Biochemist: The target is small ribosomal subunit protein uS11 from Cutibacterium acnes: MATAGHKGAPKTKVRRKEKKNVVAGQAHIKSTFNNTIIAITDPSGAVISWASAGTVGFKGSRKSTPFAAQMAAEAAGRRAMEHGMKRVDVFVKGPGSGRETAIRSLGAVGLEIGPISDVTPVPHNGCRPPKRRRV

The starting design is a 72-residue minibinder: MLNMTNEELAVLLDTYTADELMDLYGAVDEVVDELEEAGDEGLADLLRKVRNLKRRIRIEMDERVRREREDQ

Modelled complex:
Amino acid sequence: MATAGHKGAPKTKVRRKEKKNVVAGQAHIKSTFNNTIIAITDPSGAVISWASAGTVGFKGSRKSTPFAAQMAAEAAGRRAMEHGMKRVDVFVKGPGSGRETAIRSLGAVGLEIGPISDVTPVPHNGCRPPKRRRV
Amino acid sequence: MLNMTNEELAVLLDTYTADELMDLYGAVDEVVDELEEAGDEGLADLLRKVRNLKRRIRIEMDERVRREREDQ
Repeated sequence: MATAGHKGAPKTKVRRKEKKNVVAGQAHIKSTFNNTIIAITDPSGAVISWASAGTVGFKGSRKSTPFAAQMAAEAAGRRAMEHGMKRVDVFVKGPGSGRETAIRSLGAVGLEIGPISDVTPVPHNGCRPPKRRRV
Repeated sequence: MLNMTNEELAVLLDTYTADELMDLYGAVDEVVDELEEAGDEGLADLLRKVRNLKRRIRIEMDERVRREREDQ
């Protein structure tokens, strides 16, 4: 009996939700210098779950730690899996160090990690005309 | 946006994509953290307004999660 040790197997044909069966979607990670925010969406961008370091209980400078990023990713990932998510393509934005930890934590909770894209925008302060050296 | 009523904010935030809401939430959260750290009594009204905006964004995200689970 292949599932004898797994009580997570569906009991009947009843799905957790009677919707589109979102088994593959997207994980959007926004990693700023002081926070890590994760939203897990279906392919059209509808939010399935979300969390941030703040929503899992961290405050102030503790929100910028890798551990806070881990806890946020675990919370978002577990909730998404409870609603049928199996695999995510990852889109990361921002300079924060917590983004790698967030990605690893999504995998650690059981989500299959698909392609990872860095979509970080160009910083606005790059528009100022200063001369770092010559410019 | 900081001078909008909660009803006006709900209408406005409903027009944002999830990606836009995440960007806004991150920016607002950073401002809240900076104002709380500064502890400047002259900015107490601003802090109150930015905290309210942060709360409203969180409510919108949570409602989207609920609606998607129930409405499909």

Where do they meet?

Structural biologist: The binder's second and third helices lie against the target's strands and neighbouring loops. Helix 2 covers target I37 to A39 and pairs its aspartates with target K30, K63 and K93. Helix 3 runs along target A46 to W50 and reaches H83. Every structure and effect here is predicted, and none rests on a binding measurement. Each design is compared with the template, meaning the best design so far.

Biochemist: What does R64F do in the binder's helix 3?

Structural biologist: It is predicted to be strongly deleterious. R64 only grazes target V47, yet with phenylalanine there the binder cannot be placed reliably. So slight a contact does not explain so large a loss.

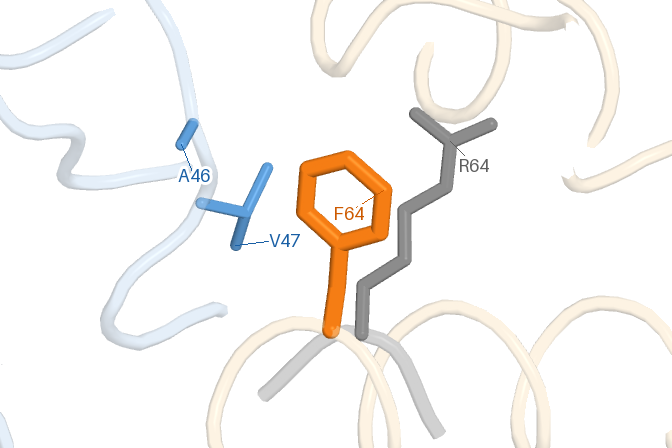
R64F is shown with the old side chain in gray, the new one in orange, and target A46 and V47 in blue. These views use one predicted model apiece and draw its polar contacts as dashes; the discussion ignores those that don't recur across predictions.

Biochemist: And D33I, in helix 2?

Structural biologist: Predicted affinity decreases. D33 forms a salt bridge with target K63, which isoleucine cannot make. Losing that pairing is a plausible cause, although the variant's binding geometry is uncertain.

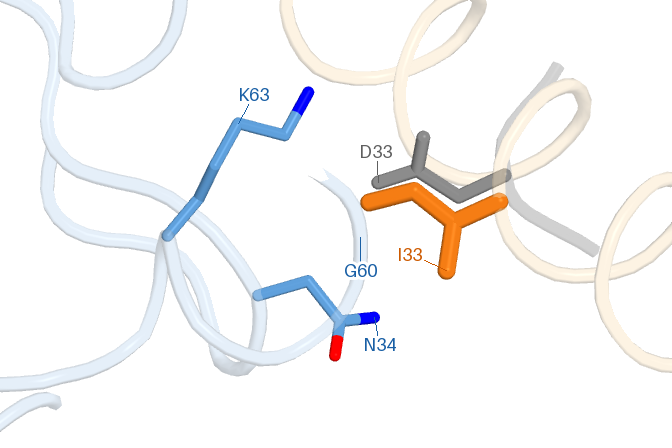
D33I is shown with target N34, G60 and K63.

Biochemist: What about D19V, in the same helix?

Structural biologist: This design is predicted to bind much more tightly, and it becomes the template. D19 makes salt bridges with target K30 and K93, whereas valine rests against target H28. Binder D23 already pairs with both lysines, so a small nonpolar contact may be worth more here than a second carboxylate, which is costly to strip of water.

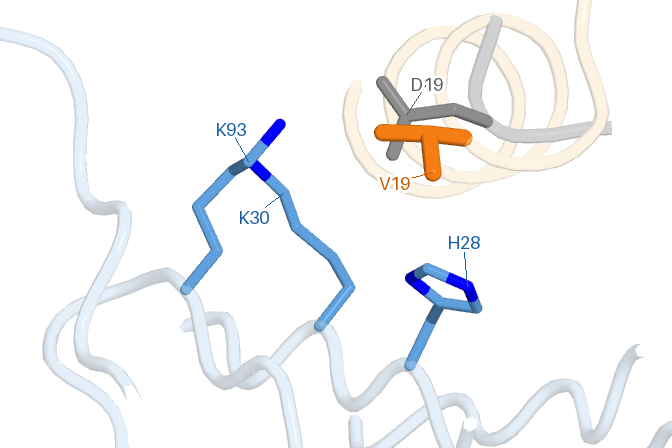
D19V is shown with target H28, K30 and K93.

Biochemist: With V19 in place, how does E30D fare?

Structural biologist: It is predicted to weaken binding. E30, in helix 2, lies against target N34. The shorter aspartate keeps that contact and adds a hydrogen bond to target T32, so the contacts alone do not account for the decline.

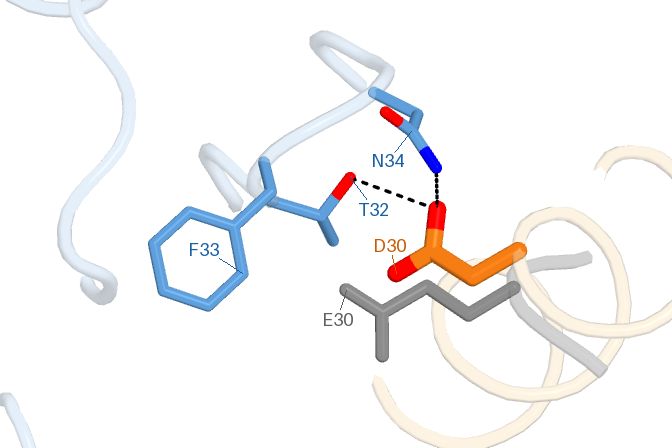
E30D appears beside target T32, F33 and N34.

Biochemist: What happens with M22F, also in helix 2?

Structural biologist: The modelled interface deteriorates sharply. M22 nestles against two target strands, touching H28, I29 and K30 on one and I37, I38 and A39 on the other. Phenylalanine yields no dependable arrangement of the complex. Both residues are hydrophobic, but flexible methionine probably follows a surface that a rigid ring cannot.

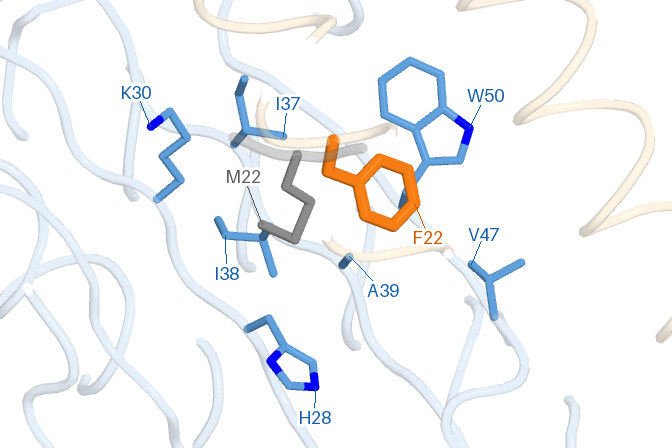
M22F is shown among target H28, K30, I37, I38, A39, V47 and W50.

Biochemist: And R69H, near the end of helix 3?

Structural biologist: It is predicted to be neutral, so R69 stays. Arginine leans on target H83. Histidine touches both H83 and I48, hydrogen bonding to the former and to the backbone of the latter, while binder E68 loses its contact with I48. The gains and the loss may cancel.

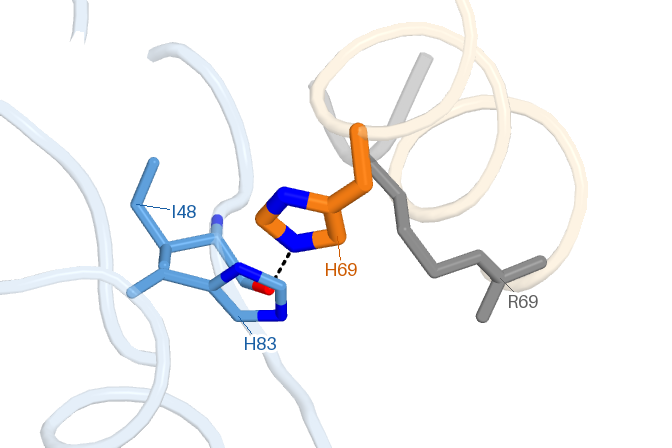
R69H is shown with target I48 and H83.

Biochemist: What does D62A do, earlier in that helix?

Structural biologist: Predicted affinity decreases greatly. D62 hydrogen bonds to target W50, while alanine makes no lasting contact. Binder R64 also loses its contact with target V47, and binder E68 no longer sits by target I48 and D42. This suggests that the hydrogen bond helps hold a whole stretch of helix 3 in position.

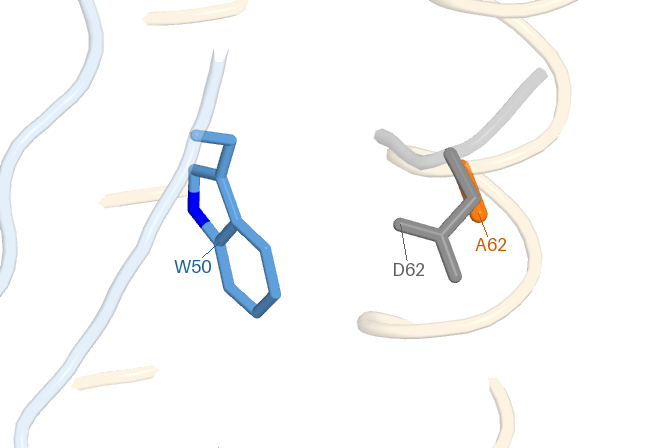
D62A is shown with target W50.

Biochemist: How about D71W, in the binder's tail?

Structural biologist: Predicted affinity is essentially unchanged, and the template keeps D71. The aspartate has no persistent partner, and tryptophan merely brushes target R15. A large side chain presumably adds little unless it has somewhere to bury its surface.

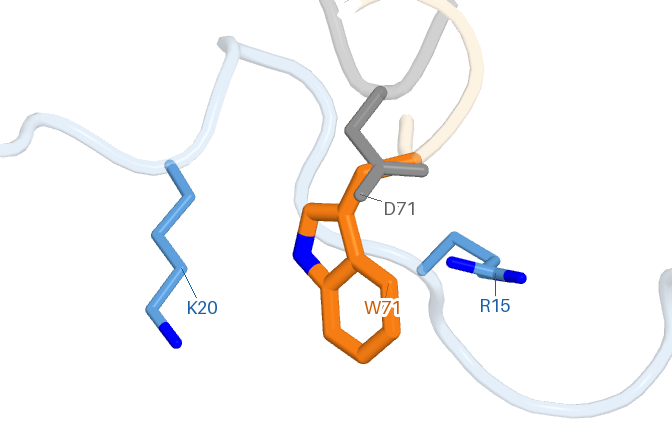
D71W is shown near target R15 and K20, with the old binder laid onto the new pose.

Biochemist: What is the effect of D29Q, in helix 2?

Structural biologist: It is predicted to weaken binding severely. D29 hydrogen bonds to target N35 and forms a salt bridge with target K63. Glutamine, longer and uncharged, hardly engages either. Binder K54 also ceases to sit near K63, but any relief of that repulsion seems too small to compensate.

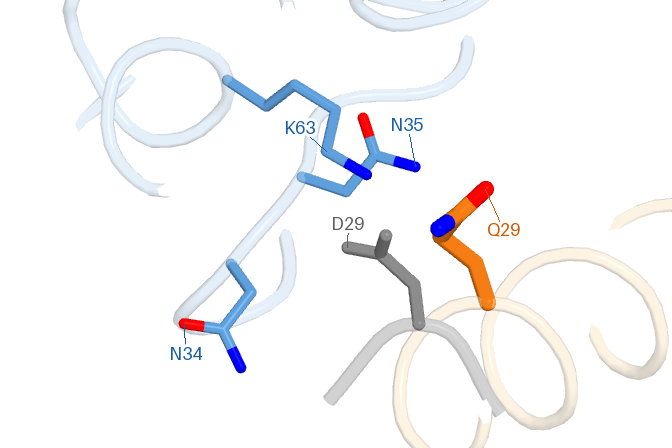
D29Q appears with target N34, N35 and K63.

Biochemist: Back at position 69, what about R69Q?

Structural biologist: The substitution is predicted to be neutral and is not carried forward. Glutamine preserves the contact with target H83 and adds a hydrogen bond to it. Arginine, histidine and glutamine all reach H83 and fare alike, so neither the positive charge nor an extra hydrogen bond appears decisive here.

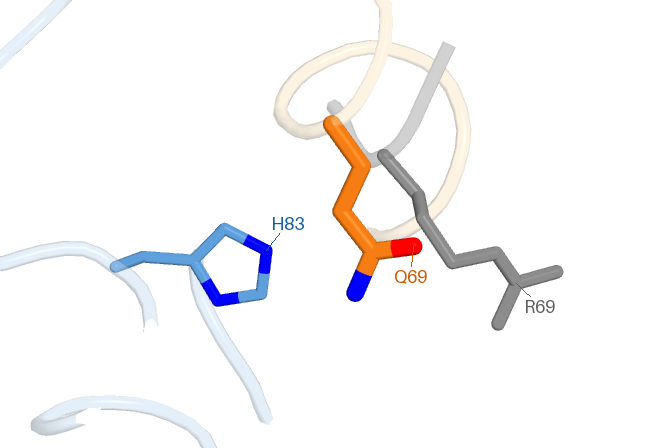
R69Q is shown with target H83.

Biochemist: And its neighbour, E68F?

Structural biologist: The modelled interface improves, and F68 joins V19 in the template. E68 touches target A46 and I48 but sits close to target D42, another negative charge. Phenylalanine keeps I48 and gains target V22 and H83 in place of A46. Removing the repulsion and adding nonpolar packing could both contribute.

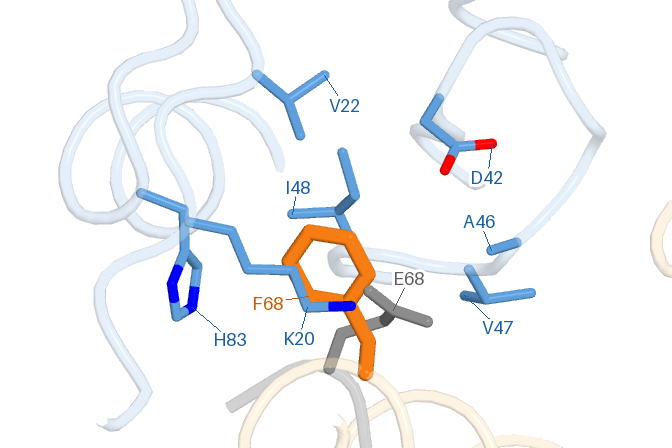
E68F is shown among target K20, V22, D42, A46, V47, I48 and H83.

Biochemist: How does D71W behave on this template?

Structural biologist: Again it is predicted to be neutral, and D71 remains. The aspartate now skims target K20, and tryptophan makes fuller contact with that lysine. The end of the chain may be too mobile or exposed for this packing to matter.

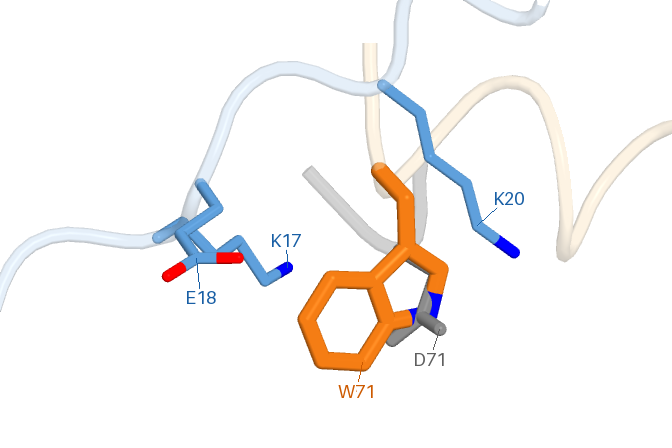
D71W is shown with target K17, E18 and K20.

Biochemist: What comes of the charge reversal R58E, in helix 3?

Structural biologist: It is predicted to be beneficial, so the template now carries V19, E58 and F68. Both arginine and glutamate lie against target W50, which leaves the gain unexplained by direct contacts. The target is rich in lysine and arginine, so a more favorable overall charge is one possibility.

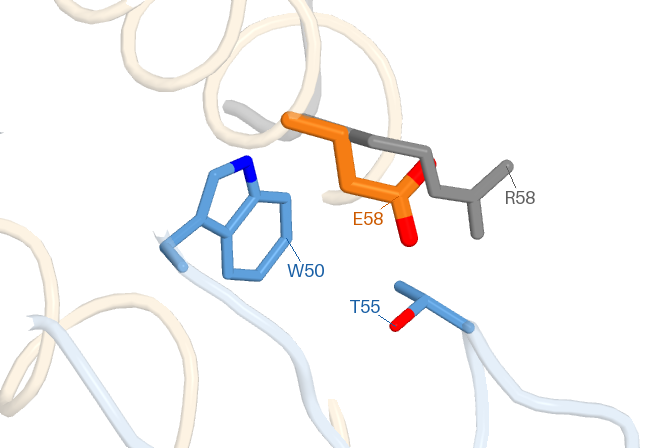
R58E appears beside target W50 and T55.

Biochemist: And D62N, one turn along?

Structural biologist: Predicted affinity holds steady, and the template keeps D62. Asparagine preserves the hydrogen bond to target W50. Elsewhere, binder Q72 gains packing and a hydrogen bond with target H83, while binder E30 loses touch with target N34. Set beside D62A, this suggests that position 62 needs the hydrogen bond more than the charge.

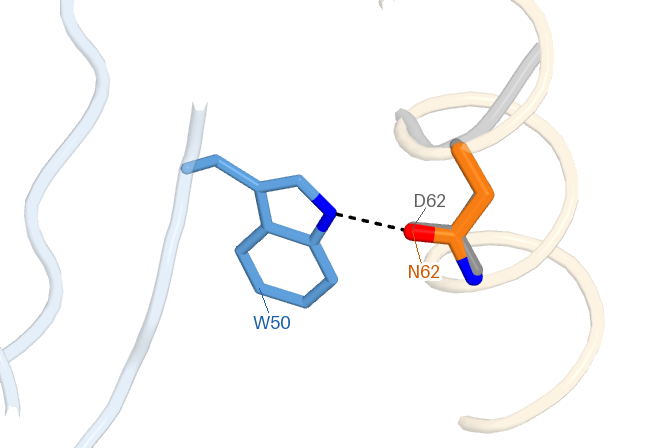
D62N is shown with target W50.

Biochemist: What does F68Y do?

Structural biologist: This design is predicted to bind about as tightly as the template, which retains F68. Here phenylalanine contacts target K20, V22, I48 and H83, while tyrosine keeps only I48 and H83. An uncharged aromatic ring against that pair may supply most of what the position offers.

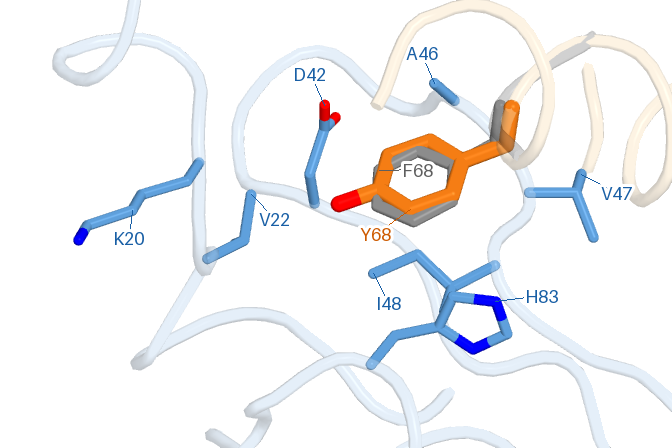
F68Y is shown among target K20, V22, D42, A46, V47, I48 and H83.

Biochemist: How about A18E, in helix 2?

Structural biologist: The design is predicted to bind more weakly. A18 lies just within reach of target T41, G45 and V47. Glutamate presses against V47, and binder E30 loses its contact with target N34. A larger, charged side chain probably sits poorly beside that nonpolar valine, whatever the target's overall charge.

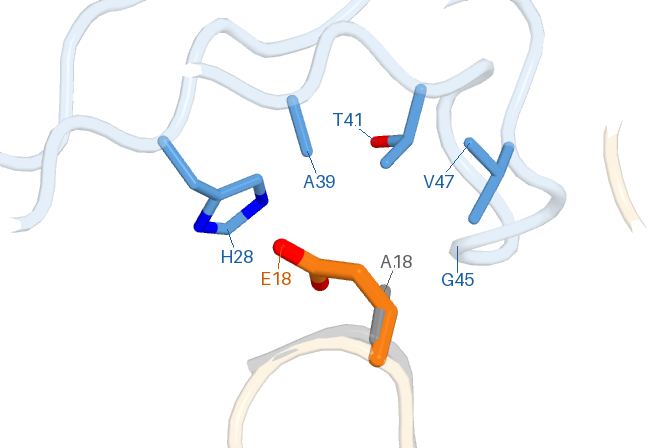
A18E is shown with target H28, A39, T41, G45 and V47.

Biochemist: And K54R, in helix 3?

Structural biologist: The modelled interface neither improves nor deteriorates, so K54 stays. Lysine places a positive charge near target K63, and arginine does the same. Any repulsion presumably persists.

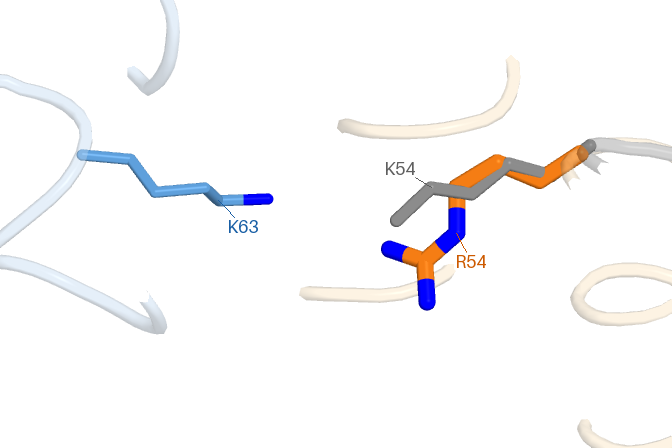
K54R is shown with target K63.

Biochemist: What happens with M22R, in helix 2?

Structural biologist: It is predicted to be highly deleterious. Methionine spans target H28 to K30 and I37 to A39, while the arginine variant has no trustworthy placement. Arginine would bring a positive charge into a largely nonpolar contact beside target K30. Together with M22F, this suggests that the site selects for both shape and hydrophobicity.

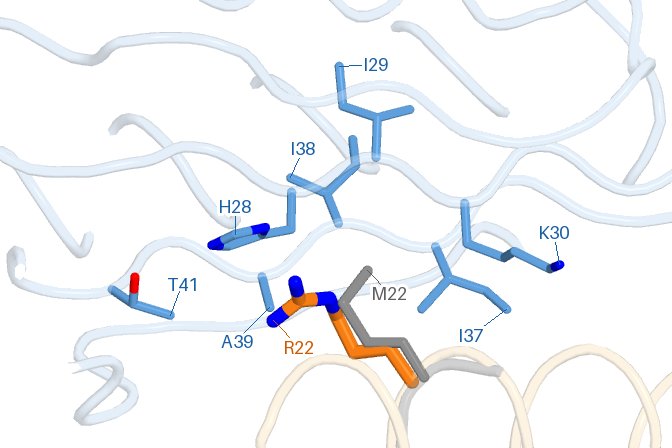
M22R is shown with target H28, I29, K30, I37, I38, A39 and T41, with the variant laid onto the earlier design's pose.

Biochemist: Which design is best overall?

Structural biologist: D19V+R58E+E68F, which is predicted to bind far more tightly than the starting design. Its sequence is: MLNMTNEELAVLLDTYTAVELMDLYGAVDEVVDELEEAGDEGLADLLRKVRNLKRRIEIEMDERVRRFREDQ

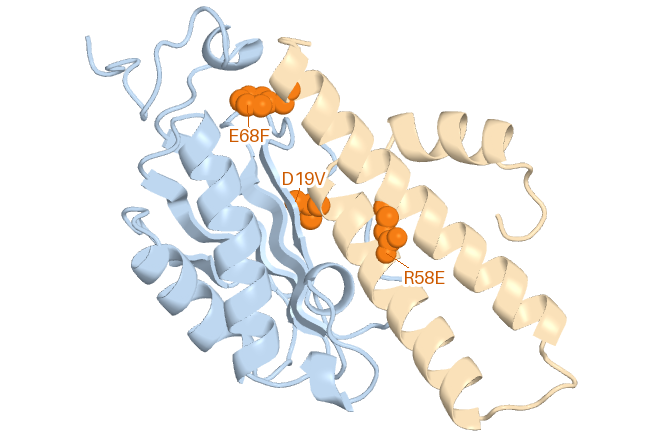
The whole complex shows the target in pale blue and the binder in pale orange, with the side chains of D19V+R58E+E68F as orange spheres.

Biochemist: So what does this target want from a binder?

Structural biologist: On helix 2, the predictions favor methionine at 22, fitted across the target's strands, and a small nonpolar residue at 19 against target H28. They also favor aspartates at 29 and 33, paired with target K63, and glutamate over aspartate at 30. Binder D23 bridges target K30 and K93, and binder Y25 meets target I37 and W50, although no substitution tests either.

On helix 3, they favor glutamate over arginine at 58, a hydrogen bond acceptor such as aspartate or asparagine at 62 for target W50, and an aromatic ring at 68 against target I48 and H83. Binder M61 and V65, also untested, supply nonpolar contacts along target V47 to W50. Positions 54, 69 and 71 tolerate the alternatives tried without a predicted gain.

The predictions argue against a rigid ring or a positive charge at 22, glutamate at 18, phenylalanine in place of R64, and removing the polar interactions at 29, 33 or 62. They also caution against judging a substitution by its hydrogen bonds and salt bridges alone, since predicted affinity increases when position 19 gives up its salt bridges and decreases when position 30 gains a hydrogen bond.